Designing a minibinder against a bacterial dienelactone hydrolase family protein

This site on a bacterial dienelactone hydrolase family protein mixes aliphatic and aromatic side chains with acidic groups and polar backbone. A binder has to cover the greasy parts while compensating any polar group it takes away from water. All structures and binding effects described here are computed, and none has been measured.

Target sequence: MDNAVAVGYCFGGAAVLELAHSGASLRGIVSVHGGLETPAGQDYQQTQANLLIQHGSADQAVSLGQFAALIAELESAGIKHEATSYSGAPHAFSVFGSDNYRADADAKAWQRFTEFLGEVTRG

Starting minibinder, 78 residues: MTFKEYKKEGEKLIKELERVLKKAYERAKKIAEEQGEKGDLAALKKGKVLLFFFADEFKDEETIEKRLKEAEEILKNQ

A model of the two together, with the target as the first chain:
């Protein structure tokens, strides 16, 4: 299963990082405004996928401190990653129909995701 | 494909995952349920590429369907 990509939103964002921890054979893993804290007993030492982390700078459930800590953890483990924080975007900024939806951040996040998808799946 | 078909494809493709990947998914889903959240999955396969979408709830099926179709178009050239 080495030509697979997983993208997760909100809780799904944390769930796909569990795939990364497991060492699952994916090309790419994308976490969008998900929980970023690494559970006890987990790390990124077995991670095979390139990671794309999309965060909202105004997220009060998942802090900028947690975002920075994740980046440091990935760099320390030697994992290829790209991470972006969108000014003013709260938690769930990409969930259409919610009060937290932010069209600008969502559009940027989706555009980068589609580019990333093409990049990591190019054979 | 319709959104309902993408969800059915997700169910089928998750069964084909490696044992380790499936266990990690099941663990994450259990944690979500303990927090009172739902877990939901849609997926598509285009050629040899598998794409999985994980969310706590798909609230706008029309928008998600459009996005899955966009992803599928991107994958046509892989």
């Amino acid at each position: 299963m080495d030509n697979a990509v997983a993208v997760g939103y909100c809780f799904g964002g944390a769930a796909v990082l569990e795939l990364a921890h497991s060492g699952a054979s994916l090309r790419g893993i994308v976490s969008v405004h998900g929980g970023l804290e690494t559970p006890a007993g987990q790390d990124y030492q077995q991670t095979q996928a390139n990671l794309l982390i999309q965060h909202g700078s105004a997220d009060q459930a998942v802090s900028l401190g947690q975002f920075a800590a994740l980046i440091a953890e990935l760099e320390s483990a030697g994992i290829k990653h790209e991470a972006t924080s969108y000014s003013g975007a709260p938690h769930a900024f990409s969930v259409f129909g919610s009060d937290n939806y932010r069209a600008d951040a969502d559009a940027k996040a989706w555009q980068r995701f589609t580019e990333f998808l093409g990049e990591v799946t190019r054979g | 494909m319709t959104f309902k078909e993408y969800k059915k494809e997700g169910e089928k493709l998750i069964k084909e995952l490696e044992r380790v990947l499936k266990k990690a998914y099941e663990r994450a889903k259990k944690i979500a349920e303990e927090q009172g959240e739902k877990g939901d999955l849609a997926a598509l396969k285009k050629g040899k590429v598998l794409l999985f979408f994980f969310a706590d709830e798909f609230k706008d099926e029309e928008t998600i369907e459009k996005r899955l179709k966009e992803a599928e178009e991107i994958l046509k050239n892989q």

Each variant is made from, and compared with, the working design, meaning the best so far. Target residues are marked as such, and all others belong to the binder.

Phe52Arg/Lys59Asp/Arg67Lys is expected to be a far weaker binder than the start and is dropped. Originally, strand residue Phe52 grazes target Val7, while helical Arg67 forms a salt bridge with target Asp106 and rests on target Trp110. The variant cannot be placed reliably, so the cause is unclear.

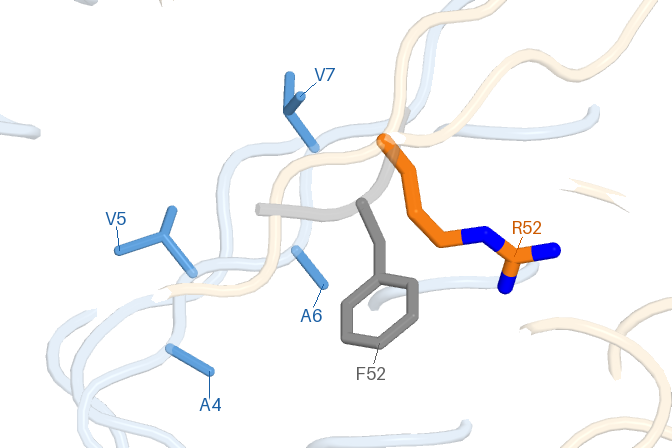
Phe52Arg beside target Ala4 to Val7, with the old side chain gray, the new one orange and target residues blue. Here and below, any dashes link polar atoms that lie close in one sampled model; the text counts only contacts that most of the models share.

Glu33Lys/Gly36Ile/Thr63Arg is expected to help and becomes the working design. In the third helix, Thr63 only brushes target Phe96, whereas arginine lies against that ring, hydrogen-bonds to target Tyr101 and pairs with target Asp106. Its reach and charge plausibly explain the gain, since positions 33 and 36 make no lasting contact, but the pose also shifts and no substitution is isolated.

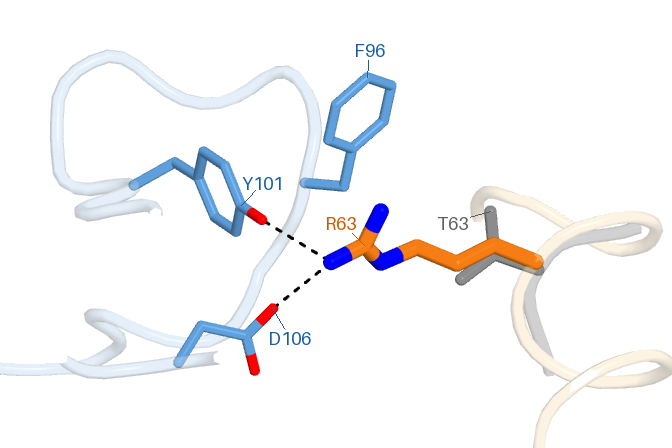
Thr63Arg with target Phe96, Tyr101 and Asp106.

Tyr25Asp/Leu41Met/Ala71Leu leaves predicted affinity about the same and is not kept. Leu71 reaches target Trp110 and Phe113, but the loop gives up Tyr25's packing against target His21 and Ser22, and Leu75 leaves target Thr121. Gains and losses may cancel.

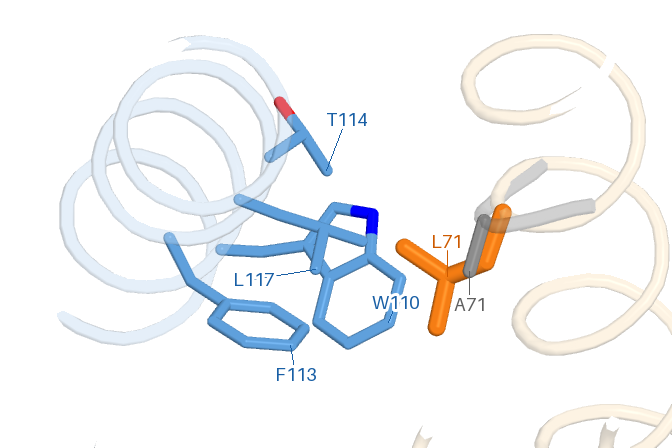
Ala71Leu with target Trp110, Phe113, Thr114 and Leu117.

With Lys38Arg/Asp60Leu/Ala71Glu, predicted affinity is far lower, and the working design stands. No dependable pose emerges. Ala71 lies near target Leu117, so glutamate may bury a charge in hydrophobic surroundings, though replacing Asp60 against target Phe96 could also matter.

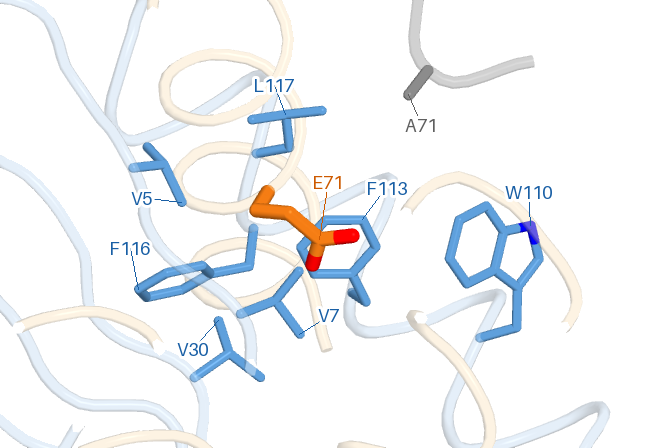
Ala71Glu laid onto the earlier pose, near target Val5, Val7, Trp110, Phe113 and Leu117.

Tyr25Asp/Phe53Ile/Ala55Leu is expected to be a stronger binder and is carried forward. In the strand, Ile53 keeps target Val7 but loses phenylalanine's contacts with target Tyr9 and Trp110, and positions 25 and 55 also loosen. Elsewhere, Val20 gains packing with target Ser25, and Arg27 with target Gln42. The local contacts do not explain the improvement.

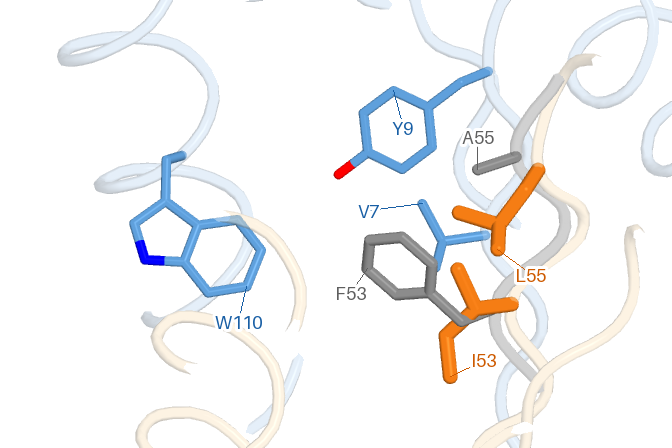
Phe53Ile/Ala55Leu with target Val7, Tyr9 and Trp110.

Ala28Glu/Leu50His/Asp56Ser is expected to hurt and is set aside. His50 preserves the backbone hydrogen bonds to target Asn3 and Val5, but Ser56 sits more loosely on target Cys10 than aspartate does. Glu28 meets target Ser22 from a position near target Glu18, where like charges may repel.

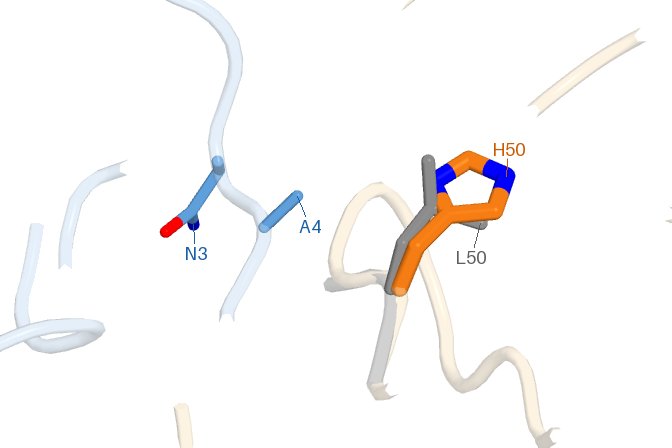
Leu50His with target Asn3 and Ala4.

Leu50Pro/Ala71Leu has lower predicted affinity and is discarded. Proline has no amide hydrogen, and the backbone bond to target Asn3 disappears, along with the first helix's contacts with target Asp2. Leu71 packs against target Trp110, Phe113 and Leu117 and also appears in an earlier neutral variant, making proline the likelier cause.

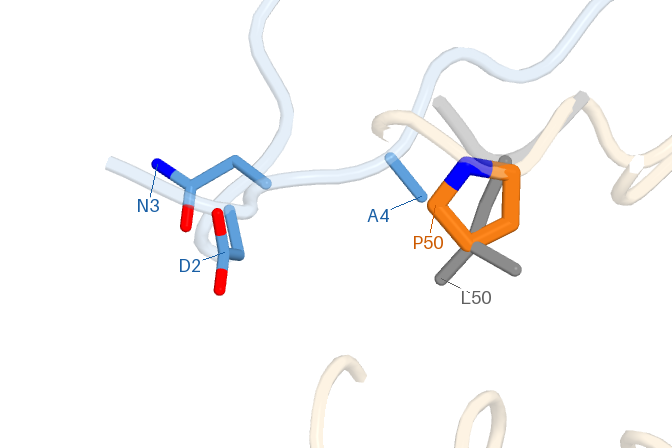
Leu50Pro with target Asp2, Asn3 and Ala4.

Arg19Lys/Ile31Trp/Asp60Met is expected to be a weaker binder, so it is not adopted. Lys19 fails to keep arginine's salt bridge to target Asp2. In the second helix, the bulky Trp31 trades target Glu18 for target Phe11, while Met60 stays on target Phe96. The lost charge pair is one plausible cost.

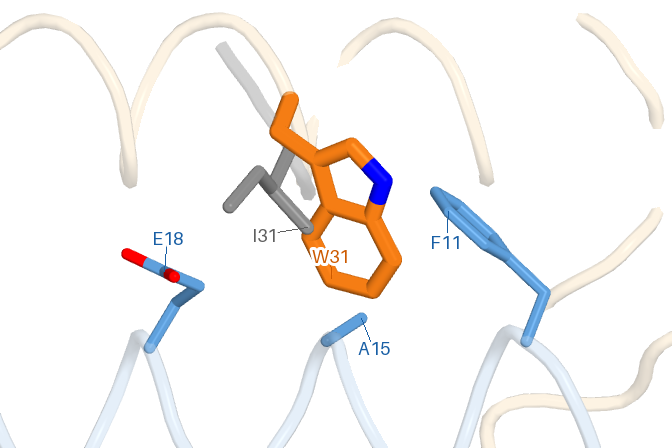
Ile31Trp with target Phe11, Ala15 and Glu18.

Ile31Val/Gln35Ser/Lys59Val is expected to make little difference, and the working design stays. Valine at 31 still covers target Ala15 and Glu18. Loop residue Val59 gains target Val95 and Gly97, perhaps offset by the loss of Gln35's light contact with target Phe11 and Gly12.

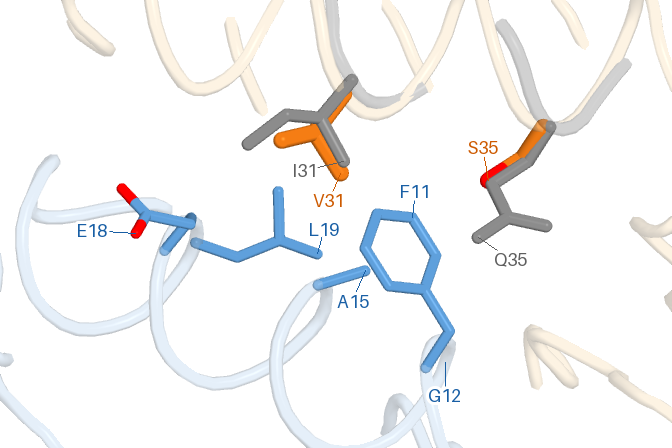
Ile31Val/Gln35Ser with target Phe11, Gly12, Ala15 and Glu18.

For Ala42Ile/Val49Ser, predicted affinity is higher, and both substitutions are kept. Strand position 49 exchanges packing against target Thr121 for a hydrogen bond to target Asn3, a suitable partner for a small polar residue. Ile74 also gains target Leu117. Position 42 has no stable target contact, though isoleucine could act through the binder's fold.

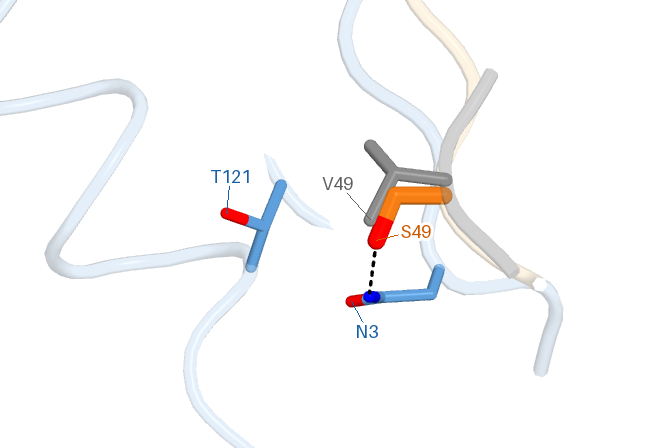
Val49Ser with target Asn3 and Thr121.

Lys23Asn/Leu55Ile/Lys59Val is expected to help and gives the next working design. Val59 settles against target Val95 and Phe96, a nonpolar patch that lysine only skims. Position 23 remains marginal, and Ile55 withdraws from target Tyr9. Valine suits its patch, but it also occurs in a neutral variant, so its benefit is uncertain.

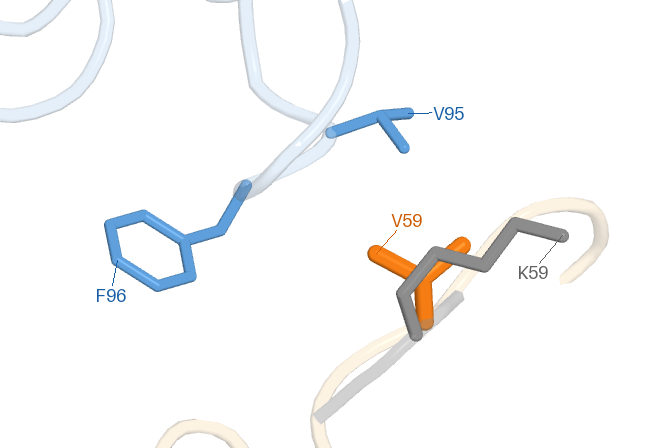
Lys59Val with target Val95 and Phe96.

Ser49Arg/Leu50Arg lowers predicted affinity and is dropped. Arg49 bonds to the backbone of target Thr121 instead of to target Asn3, while Arg50 retains the strand pairing. Losing serine's bond, or placing long cations side by side, may be responsible.

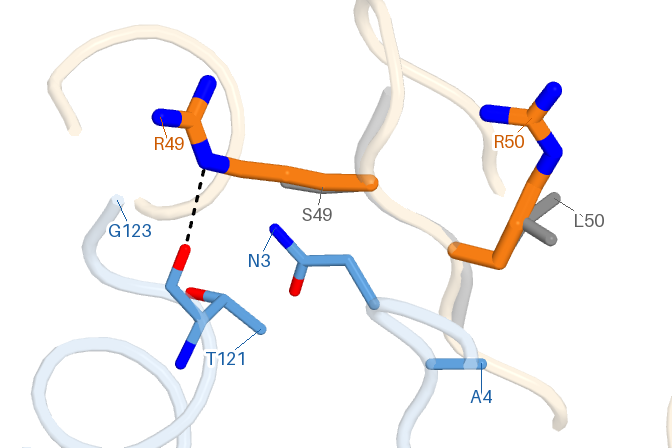
Ser49Arg/Leu50Arg with target Asn3, Ala4 and Thr121.

Ile31Val/Phe58Glu is expected to bind about as well as the working design and is not retained. Valine again preserves contact with target Ala15 and Glu18, and neither side chain at loop position 58 steadily engages the target.

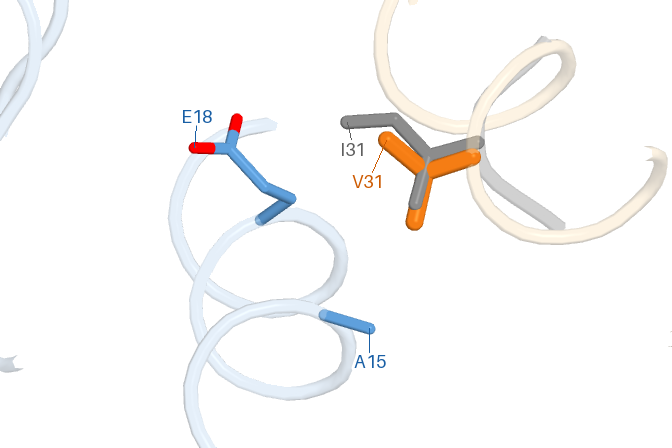
Ile31Val with target Ala15 and Glu18.

Ala28Ser/Leu50Phe/Glu70Asp is expected to be a weaker binder and is left behind. Ser28 adds a hydrogen bond to the backbone of target Glu18, and Phe50 keeps leucine's contacts. In the third helix, however, Asp70 loses glutamate's hydrogen bond to target Trp110, probably because it is a methylene shorter.

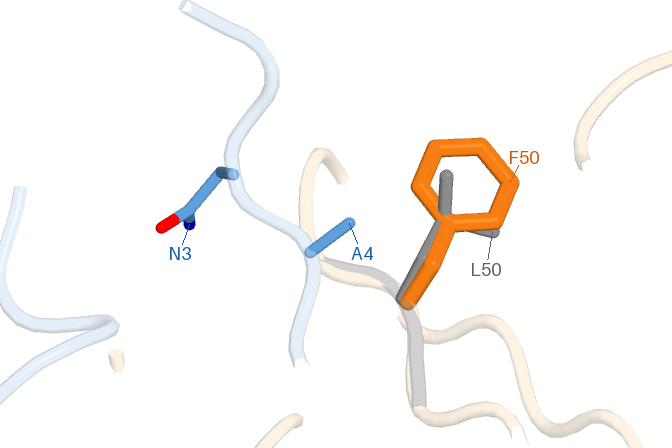
Leu50Phe with target Asn3 and Ala4.

Arg67Trp/Glu70Leu is expected to hurt, and neither substitution is kept. Trp67 nestles among target Val7, Tyr9, Trp110 and Phe113 and hydrogen-bonds to the tyrosine. Yet Arg67's salt bridge to target Asp106 and Glu70's bond to target Trp110 vanish. The added packing apparently does not repay them.

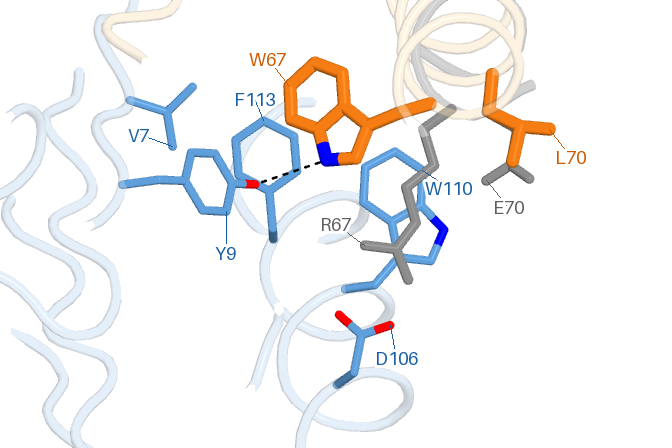
Arg67Trp/Glu70Leu with target Val7, Tyr9, Asp106, Trp110 and Phe113.

With Arg27Met/Leu51Ile/Phe52Ile, predicted affinity is much lower, leaving the working design in place. Neutral Met27 cannot keep the second helix's salt bridge to target Glu18. Ile51 holds target Leu117 but loses target Val5 and Phe113, suggesting that the position of the branch matters. Ile52 maintains the backbone pairing.

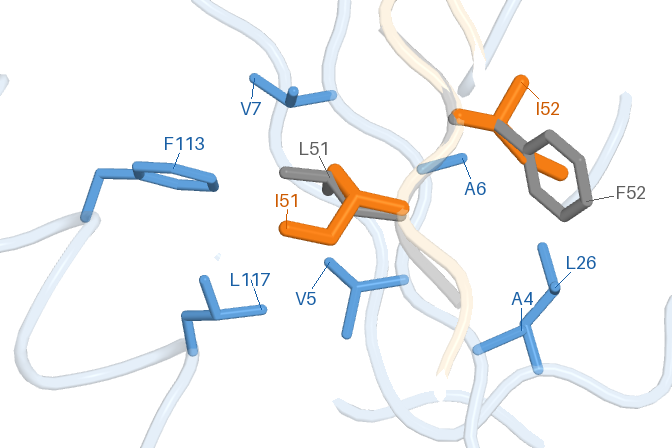
Leu51Ile/Phe52Ile with target Val5, Ala6, Val7, Phe113 and Leu117.

Leu50Ser/Leu51Pro/Phe58Glu is expected to be a far weaker binder and is discarded. Positions 50 and 51 disengage, the pose shifts, and Leu44 takes over pairing with target Val5. Because Phe58Glu is tolerated in an earlier variant, disruption of the strand, probably by proline, is the natural inference.

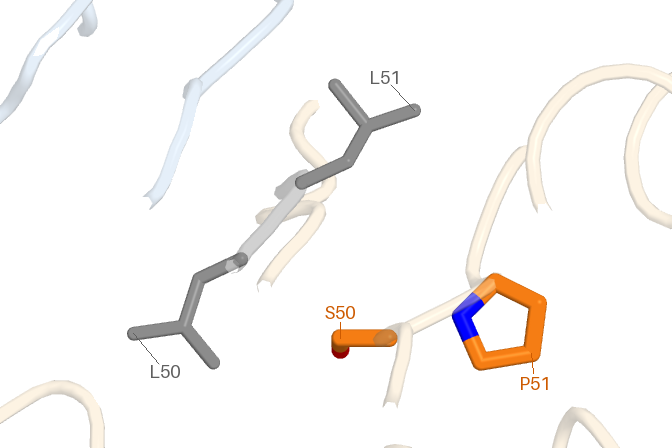
Leu50Ser/Leu51Pro with the old binder laid onto the new pose and no target residue near enough to draw.

Arg27Leu/Lys38Ile/Ile74Lys is expected to hurt greatly and is not adopted. Leu27 touches target Glu18 without balancing its charge, and Ile38 loses a glancing contact with target Phe11. Lys74 stays against target Thr114 and Leu117, bringing a charge to a largely nonpolar surface. Either charge mismatch could contribute.

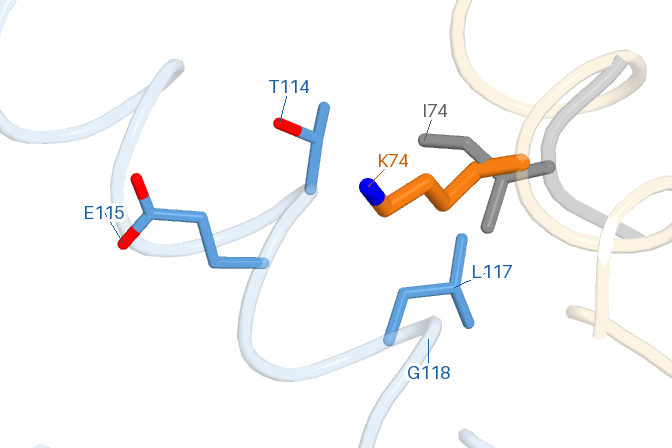
Ile74Lys with target Thr114, Glu115, Leu117 and Gly118.

The best design overall carries Lys23Asn/Tyr25Asp/Glu33Lys/Gly36Ile/Ala42Ile/Val49Ser/Phe53Ile/Ala55Ile/Lys59Val/Thr63Arg. It is expected to be a far stronger binder than the start, and its interface is modelled with confidence.

Final sequence: MTFKEYKKEGEKLIKELERVLKNADERAKKIAKEQIEKGDLIALKKGKSLLFIFIDEFVDEERIEKRLKEAEEILKNQ

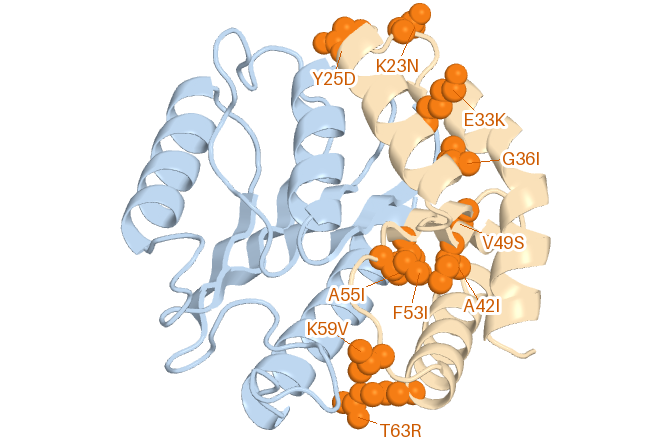
The final complex, with the target pale blue, the binder pale orange and side chains that differ from the start as orange spheres.

The predictions favor a binder built around a paired strand, with the backbones of Leu50, Phe52 and Phe54 bonded along target Asn3 to Tyr9. They favor a small polar residue at 49, leucine at 51 against target Val5, Phe113 and Leu117, and isoleucine at 53 on target Val7. Around the strand, aliphatic side chains cover nonpolar patches: isoleucine or valine at 31 on target Ala15, Val59 on target Val95 and Phe96, and Ile74 on target Leu117.

The favored designs also use long polar side chains: Arg19 for target Asp2, Arg27 for target Glu18, Arg63 and Arg67 for target Asp106, and Glu70 for target Trp110. Since substitutions come in groups, each preference is an inference. Taken together, the predictions argue against proline in the paired strand, charges at 71 or 74, and giving up salt bridges for extra hydrophobic bulk.